The target was a Roadblock/LAMTOR2 domain-containing protein from Nitrososphaerota incertae sedis.

Target sequence: MESEKYHKIYETIQNIDSKIRFITIIDYEGRLLFGGQKEGVSNYLKPDHQKESLRHAMDAWKLRDKFSNYIGKGKYAVVEYEKIKRISIPFEENKMIYLTTEVDADHQSIVNSILKLVE

Starting antibody Fv, numbered sequentially along each chain: VH: QITLKESGPTLVKPTQTLTLTCTFSGFSLDHFDFKLSWIRQPPGKALEWLASIDYFGRTTNNPSLKSRLTVTKDTSKNQVVLTMTNMDPVDTATYYCARILNIQGIEVGMDVWGQGTLVTVSS VL: DIQMTQSPSSLSTSVGDRVTITCRASQGIQHYLAWYQQKPGKAPKLLIYALDDLQSGVASRFSGSGSGTDFTFTISSLQPEDVATYFCQQYISTPWTFGQGTKLEIK

The two are predicted to dock like this:
Amino acid sequence: MESEKYHKIYETIQNIDSKIRFITIIDYEGRLLFGGQKEGVSNYLKPDHQKESLRHAMDAWKLRDKFSNYIGKGKYAVVEYEKIKRISIPFEENKMIYLTTEVDADHQSIVNSILKLVE
Amino acid sequence: QITLKESGPTLVKPTQTLTLTCTFSGFSLDHFDFKLSWIRQPPGKALEWLASIDYFGRTTNNPSLKSRLTVTKDTSKNQVVLTMTNMDPVDTATYYCARILNIQGIEVGMDVWGQGTLVTVSS
Amino acid sequence: DIQMTQSPSSLSTSVGDRVTITCRASQGIQHYLAWYQQKPGKAPKLLIYALDDLQSGVASRFSGSGSGTDFTFTISSLQPEDVATYFCQQYISTPWTFGQGTKLEIK
């Protein structure tokens, strides 16, 4: 089942690093397919703003993907704010793993682990 | 419509174990954003959160009650079960189950409650 | 544990009056605040979640506001059906905790 596959991916990702805050799988429209806040970790964004944030992450990915014929496929994106990092990693042909971390997280180590998981 | 109903004994003797069942309809235990809480209210007193259980079967218990609480779920029966050991007269309360609403992966409170069941602990 | 302290403990006012109930958290809870209404013999009803978001089917005379540790619940024009006890609740961290309640009556 797709639900069980996403569950296993979610569980694996949440155990990569204690500084991960929020983990989702989103579709090409930025709609949440699976996941959410990590247990015991609050989200700074209210639901309406979170919806906009997810749509923004996918829309930004689509814009960057326009250059893939020239410079190759995008592998991941990391955007750092004062309080959190936002990380986007393509997943299957039409999905994205979207997560947030503490600002002091080792995002490169986290990204590398996720890339190995989804290869 | 989504509904919740608590069932179990209404009278329990001190030291006995209480078992309450929350039966629900209109949503599924195997939806990824499922989360449910048990809450109690002693007569005339404030609400007290007891425990919750999520889609993954992970539970969180109120530390003031320590290991007295066990929460389990049975997906095939649309049921969540609370077990509370070593009951005492101070545990007399109305017991509720409630759904924790999740919007965009964010918890937003308890939007659907059962009608509640009064449990009296007396000799 | 996060303590939620409500004020006042009871309130008696007239139909049409503005009602204000306050809730103070012992530490910051961000937007993780809910307000409930409870009528005698009934389960609580969620009115407001995420600090100031109105639950579906709830009348627009109910509102929430605040920040940090200080929060306010308002009924803009009290109606007879609003006689109840009102509770705030934090849900940012476990154990989730409730205010002691404010009993609202009509003169």
């Amino acid at each position: 089942m797709e639900s069980e596959k996403y569950h296993k991916i979610y569980e694996t990702i949440q155990n990569i690093d204690s500084k991960i805050r929020f983990i989702t799988i989103i579709d090409y429209e930025g709609r949440l397919l699976f996941g959410g806040q990590k247990e015991g970790v609050s989200n700074y964004l209210k639901p309406d703003h979170q919806k906009e944030s997810l749509r923004h992450a996918m829309d930004a990915w689509k814009l960057r993907d326009k250059f893939s014929n020239y410079i190759g496929k995008g592998k991941y994106a990391v955007v750092e704010y004062e309080k959190i990092k936002r990380i986007s990693i393509p997943f299957e042909e039409n999905k994205m793993i979207y997560l947030t971390t503490e600002v002091d997280a080792d995002h490169q180590s986290i990204v590398n682990s996720i890339l190995k998981l989804v290869e | 419509q989504i509904t919740l109903k608590e069932s179990g004994p209404t009278l329990v003797k001190p030291t006995q174990t209480l078992t309450l069942t929350c039966t629900f309809s209109g949503f599924s235990l195997d939806h990824f954003d499922f989360k449910l809480s048990w809450i109690r209210q002693p007569p005339g007193k404030a609400l007290e959160w007891l425990a919750s259980i999520d889609y993954f079967g992970r539970t969180t218990n109120n530390p003031s009650l320590k290991s007295r609480l066990t929460v389990t779920k049975d997906t095939s029966k649309n049921q969540v079960v609370l077990t509370m050991t070593n009951m005492d007269p101070v545990d007399t309360a109305t017991y509720y189950c409630a759904r924790i609403l999740n919007i965009q992966g964010i918890e937003v409170g308890m939007d659907v409650w059962g009608q509640g069941t009064l449990v009296t602990v007396s000799s | 544990d996060i303590q939620m302290t409500q004020s006042p403990s009871s309130l008696s006012t007239s139909v049409g009056d503005r009602v204000t109930i306050t809730c103070r958290a012992s530490q910051g809870i961000q937007h993780y605040l809910a307000w409930y209404q409870q009528k005698p013999g009934k389960a609580p009803k969620l009115l407001i979640y995420a600090l100031d978001d109105l639950q579906s089917g709830v009348a627009s005379r109910f509102s929430g506001s605040g920040s940090g540790t200080d929060f306010t619940f308002t009924i803009s024009s009290l109606q007879p059906e609003d006689v109840a006890t009102y509770f705030c609740q934090q849900y940012i961290s476990t154990p989730w905790t409730f205010g002691q309640g404010t009993k609202l009556e009509i003169k």

All structures and binding outcomes here are predictions, with no experimental measurements behind them.

## Candidate 1: heavy-chain 106

Mutating heavy-chain isoleucine 106 to lysine, in CDR-H3, made predicted binding far weaker. The isoleucine had rested against target Asn43, Lys46, Pro47 and Gln50, whereas the mutant could not be placed reliably. A positive charge beside target Lys46 was a plausible cause. The starting design remained the incumbent.

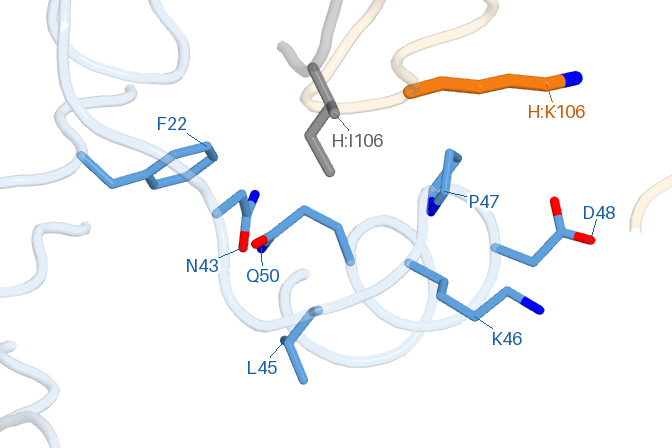
Heavy-chain isoleucine 106 (gray) to lysine (orange), with target Asn43, Lys46, Pro47 and Gln50 in blue. The close-ups each come from a single predicted structure, whose polar contacts are dashed; the description keeps to bonds found in a majority of the models.

## Candidate 2: heavy-chain 104

Heavy-chain glutamine 104 to glutamate, in CDR-H3, was predicted to be harmless but was not kept. Both side chains lay against target Gln50 and Lys51, and the new charge formed no salt bridge with that lysine. Heavy-chain Val108 lost contact with target Pro47.

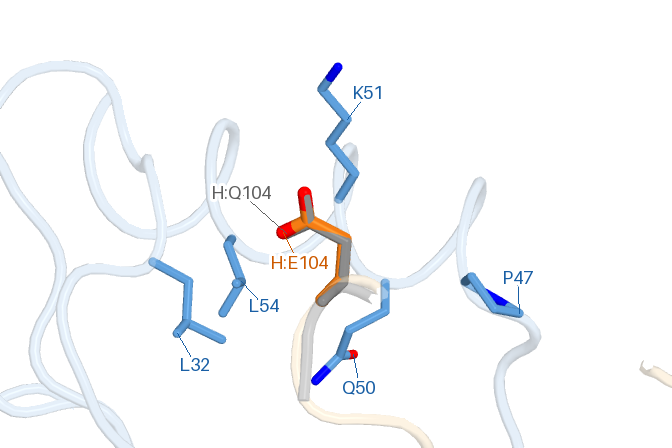
Heavy-chain glutamine 104 to glutamate, with target Gln50 and Lys51.

## Candidate 3: heavy-chain 58 and 106

Heavy-chain arginine 58 to leucine (CDR-H2) and isoleucine 106 to serine together left predicted binding about level, and the incumbent stayed. Leucine gave up a hydrogen bond to target Gln14, while serine only grazed target Gln37, Asn43 and Pro47. Isoleucine's bulk therefore seemed dispensable.

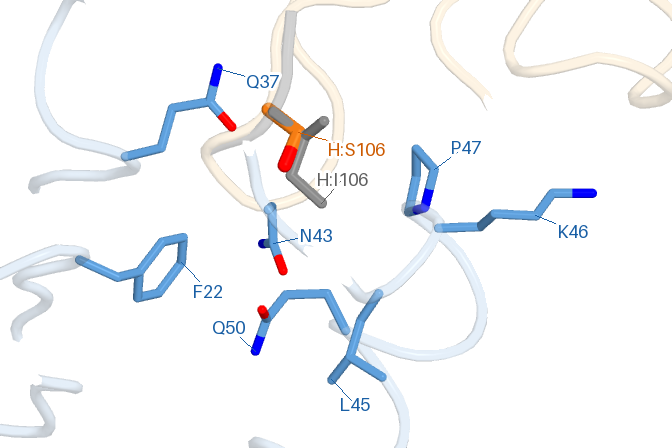
Heavy-chain isoleucine 106 to serine, with target Gln37, Asn43 and Pro47.

## Candidate 4: light-chain 92

Light-chain isoleucine 92 to methionine, in CDR-L3, made little difference to the prediction and was dropped. Packing against target Ser42 dwindled to a light touch, while heavy-chain Phe32 gained contact with target Gly35.

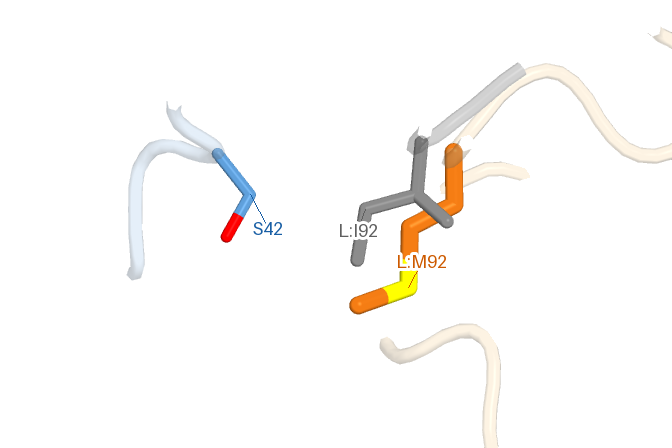
Light-chain isoleucine 92 to methionine, with target Ser42.

## Candidate 5: heavy-chain 56

Heavy-chain phenylalanine 56 to lysine, in CDR-H2, gave a better predicted binder, which became the incumbent. The ring had leaned on target His7, Tyr10 and Phe34; lysine kept only His7. However, heavy-chain Tyr55 gained a hydrogen bond to target His7, heavy-chain Arg58 formed a salt bridge with target Glu11, and heavy-chain Asp54 no longer sat near the like charge of target Glu39. A more polar residue may have let the loop settle into these interactions.

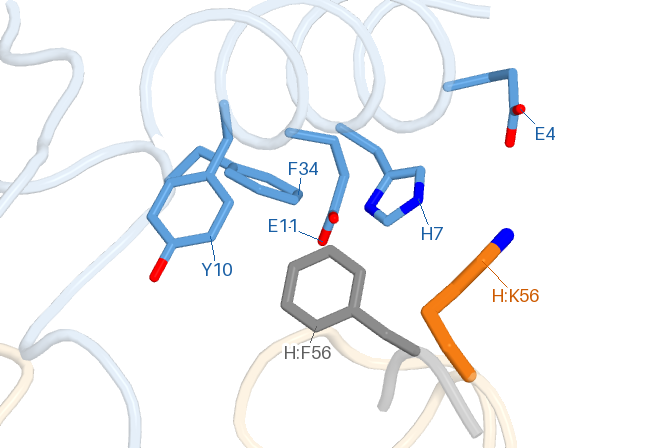
Heavy-chain phenylalanine 56 to lysine, with target His7, Tyr10, Glu11 and Phe34.

## Candidate 6: heavy-chain 105 and light-chain 32

Heavy-chain glycine 105 to glutamate (CDR-H3), combined with light-chain tyrosine 32 to isoleucine (CDR-L1), came out far behind in the prediction and was discarded. Glycine had made a backbone-to-backbone hydrogen bond with target Gln37; tyrosine had covered target Ser42 and bonded to the backbone of Asn43. The mutant had no dependable modelled pose. Crowding against the target strand, loss of the tyrosine, or both could have been responsible.

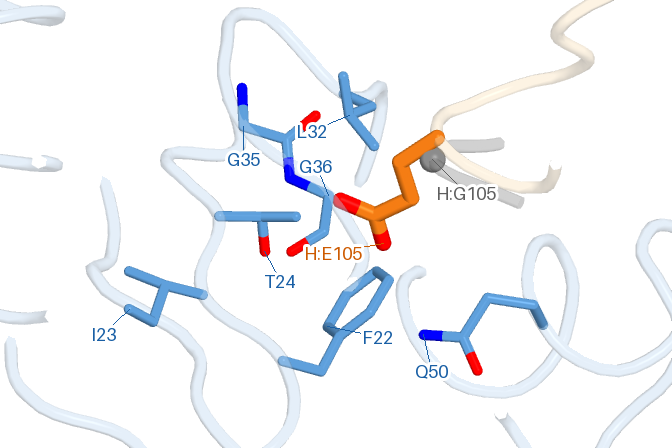
Heavy-chain glycine 105 to glutamate, laid onto the incumbent's pose, with target Phe22, Leu32, Gly35 and Gly36.

## Candidate 7: heavy-chain 54

With heavy-chain aspartate 54 to asparagine, in CDR-H2, predicted binding held steady and the incumbent stood. Neither residue contacted the target consistently. The aspartate was already clear of target Glu39, so there was probably little repulsion left to relieve.

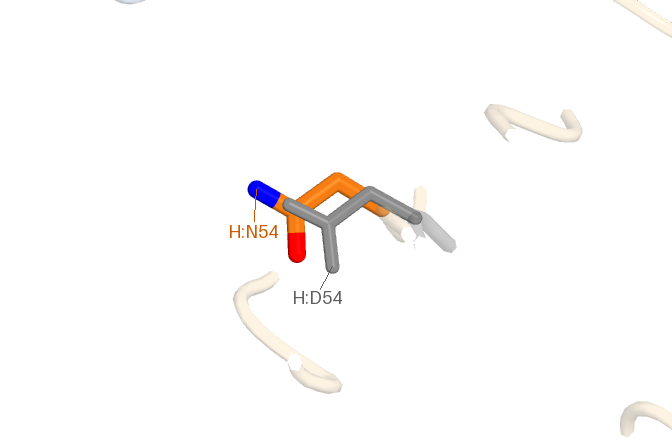
Heavy-chain aspartate 54 to asparagine, with no target residue near enough to draw.

## Candidate 8: heavy-chain 106 and 107

Heavy-chain isoleucine 106 to glutamine and glutamate 107 to isoleucine, both in CDR-H3, were together predicted to boost binding and were carried forward. Glutamine stayed against target Asn43 and Pro47, lost Gln50, and added a hydrogen bond to the backbone of Leu45. The new isoleucine made no lasting contact but removed a negative charge near target Glu39.

Nearby, heavy-chain Gln104 reached target Pro47, and light-chain Gln30 bonded to the backbone of target Asn43, while light-chain His31 lost its bonds to that loop's backbone. Glutamine's hydrogen bond and the relief of repulsion were both plausible contributors, but neither mutation was tested alone.

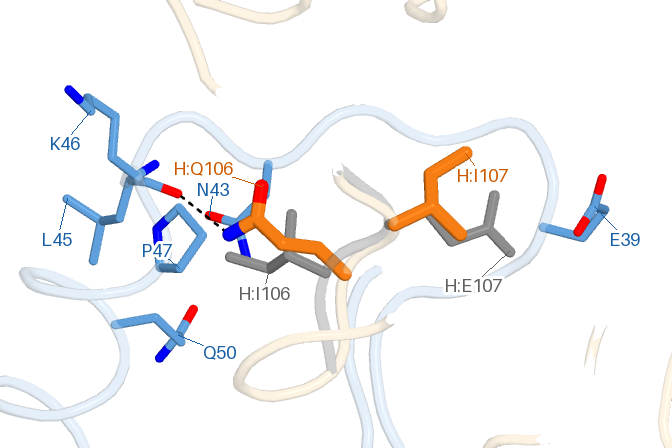
Heavy-chain isoleucine 106 to glutamine and glutamate 107 to isoleucine, with target Glu39, Asn43, Leu45 and Pro47.

## Candidate 9: light-chain 53

Light-chain aspartate 53 to serine, in CDR-L2, drew level in the prediction and was not adopted. It removed a salt bridge with target Lys46, and light-chain Ala50 lost its backbone hydrogen bond to the same lysine. Shedding a negative charge near target Asp48 may have offset those losses.

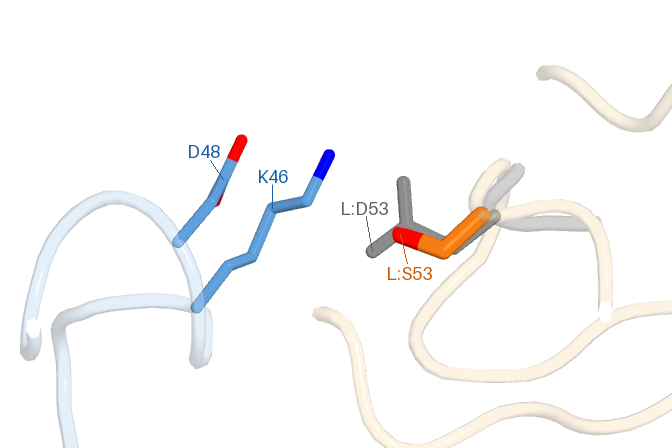
Light-chain aspartate 53 to serine, with target Lys46 and Asp48.

## Candidate 10: heavy-chain 58

Changing heavy-chain arginine 58 to asparagine produced a comparable predicted binder, so arginine stayed. The salt bridge with target Glu11 disappeared without replacement. It apparently contributed little, as is common when water competes for charged groups.

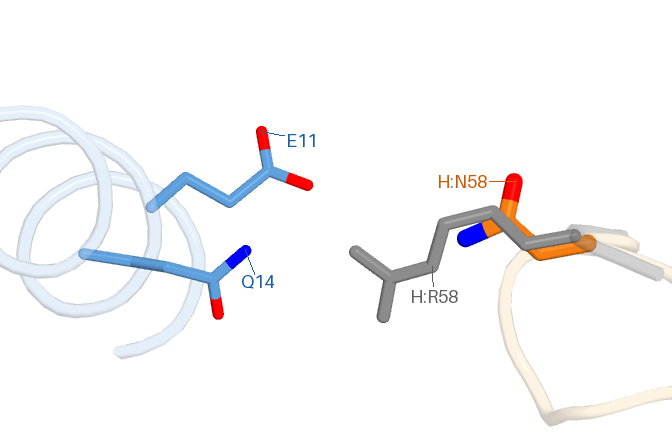
Heavy-chain arginine 58 to asparagine, with target Glu11 and Gln14.

## Candidate 11: heavy-chain 32 and light-chain 52

Heavy-chain phenylalanine 32 to serine (CDR-H1) with light-chain aspartate 52 to glutamine (CDR-L2) was predicted to diminish binding, and neither was kept. The ring had spanned target Leu32, Leu33, Phe34 and Gly35, but serine reached only Phe34. Glutamine merely brushed target Lys46, where aspartate had formed a salt bridge. Either the lost hydrophobic cover or the lost charge pairing could have explained the decline.

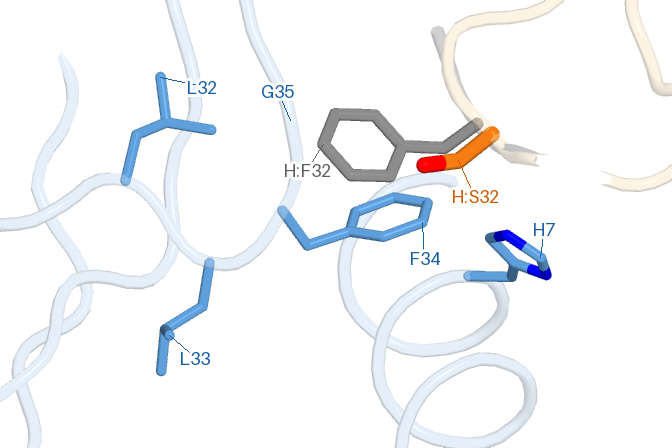
Heavy-chain phenylalanine 32 to serine, with target Leu32, Leu33, Phe34 and Gly35.

## Candidate 12: heavy-chain 35

Heavy-chain lysine 35 to arginine, in CDR-H1, was neutral in the prediction and left the incumbent in place. Either positive side chain formed the salt bridge with target Glu39. An added bridge between heavy-chain Lys56 and target Glu4 brought no evident benefit.

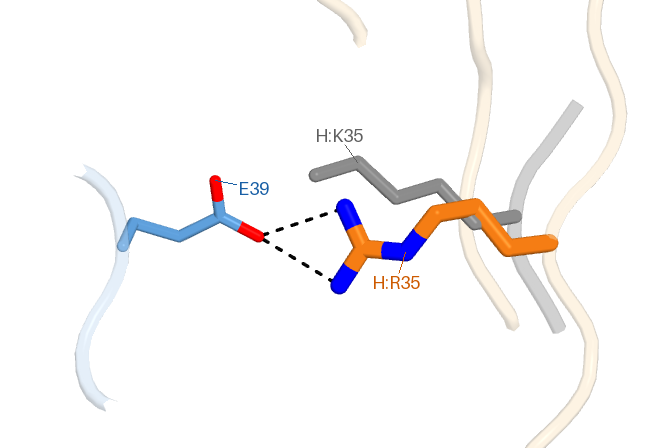
Heavy-chain lysine 35 to arginine, with target Glu39.

## Candidate 13: heavy-chain 56 and light-chain 92

Pairing heavy-chain lysine 56 to tyrosine with light-chain isoleucine 92 to valine scarcely moved predicted binding, and the pair was set aside. Like lysine in the incumbent, tyrosine lay against target His7 and hydrogen-bonded to it, suggesting that a polar group mattered more than a positive charge. The shorter valine only skimmed target Ser42.

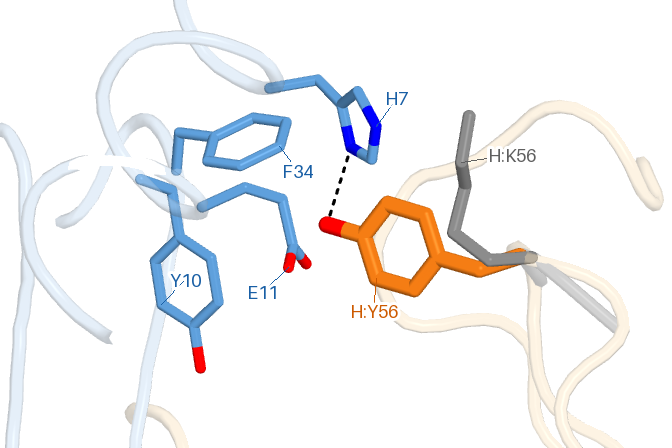
Heavy-chain lysine 56 to tyrosine, with target His7, Tyr10, Glu11 and Phe34.

## Candidate 14: heavy-chain 56 and 105

Heavy-chain lysine 56 to glutamate plus glycine 105 to tyrosine yielded a much poorer predicted binder, which was rejected. Glutamate still bonded to target His7 but brought a like charge near Glu11. Tyrosine pressed against target Leu32, Phe34, Gly35 and Gly36, yet the backbone bond to Gln37 was gone. Heavy-chain Phe32 also lost target Leu32 and Leu33. The added bulk may have displaced useful contacts, although charge repulsion could have shared the blame.

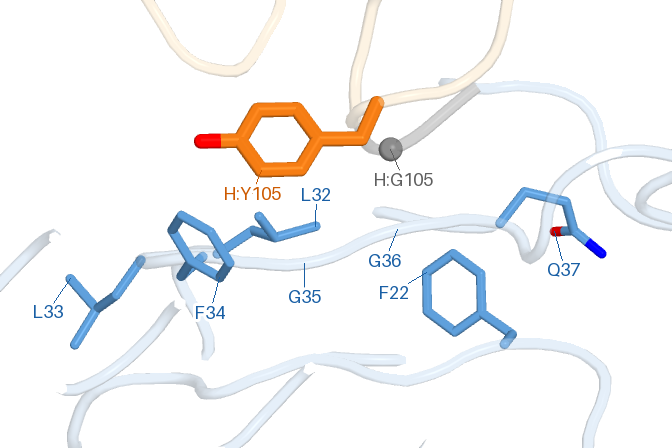
Heavy-chain glycine 105 to tyrosine, with target Leu32, Phe34, Gly35, Gly36 and Gln37.

## Candidate 15: heavy-chain 104

After heavy-chain glutamine 104 to tryptophan, predicted binding was stronger, and the mutation was kept. Glutamine had contacted target Pro47, Gln50 and Lys51; tryptophan retained Lys51 and reached Arg31, Leu32 and Leu54. Its broad ring probably suited the leucines and the hydrocarbon stems of the basic residues, a surface that neither glutamine nor glutamate had spanned.

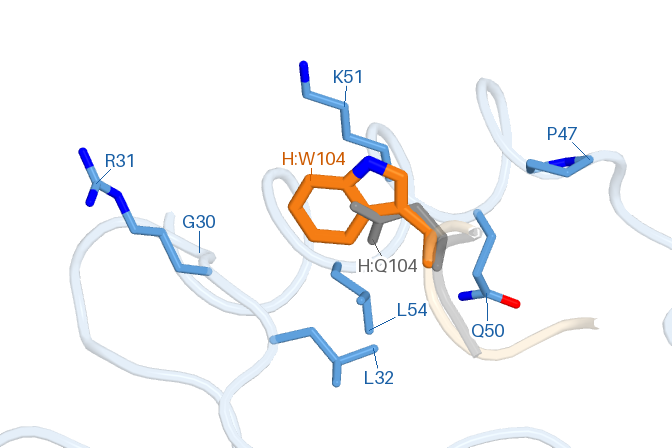
Heavy-chain glutamine 104 to tryptophan, with target Arg31, Leu32, Lys51 and Leu54.

## What the predictions favored

Candidate 15 was the best overall, far ahead of the starting design in predicted binding. It carried heavy-chain Lys56, Trp104, Gln106 and Ile107, with the light chain unchanged.

Final sequence: VH: QITLKESGPTLVKPTQTLTLTCTFSGFSLDHFDFKLSWIRQPPGKALEWLASIDYKGRTTNNPSLKSRLTVTKDTSKNQVVLTMTNMDPVDTATYYCARILNIWGQIVGMDVWGQGTLVTVSS VL: DIQMTQSPSSLSTSVGDRVTITCRASQGIQHYLAWYQQKPGKAPKLLIYALDDLQSGVASRFSGSGSGTDFTFTISSLQPEDVATYFCQQYISTPWTFGQGTKLEIK

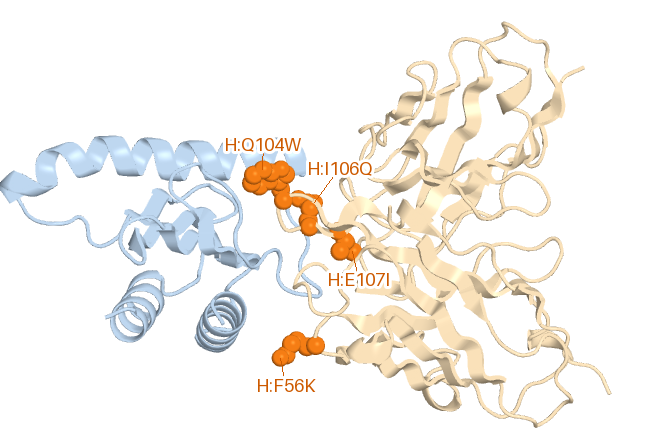
The whole final complex, with the target pale blue, the binder pale orange and side chains that differ from the start as orange spheres.

In CDR-H3, the predictions favored a large aromatic at heavy-chain 104 against target Leu32 and Leu54, followed by glycine at 105, bonded to the backbone of target Gln37. They also favored, as a pair, glutamine at heavy-chain 106 for the target Leu45 backbone and an uncharged residue at 107.

Elsewhere in the heavy chain, they preferred a polar-tipped lysine or tyrosine at 56 beside target His7. The best models retained an aromatic at heavy-chain 32 over target Leu32 to Phe34, and a positive residue at heavy-chain 35 facing target Glu39. Light-chain Gln30 and Tyr32 held target Ser42 and Asn43, while acidic light-chain Asp52 paired with target Lys46. Heavy-chain 54 and 58 and light-chain 53 and 92 tolerated the substitutions tried.

The clearest thing to avoid was lysine at heavy-chain 106. Larger residues at heavy-chain 105, glutamate at heavy-chain 56, and loss of heavy-chain Phe32, light-chain Tyr32 or light-chain Asp52 also warranted caution, though each was predicted to be harmful only as part of a pair.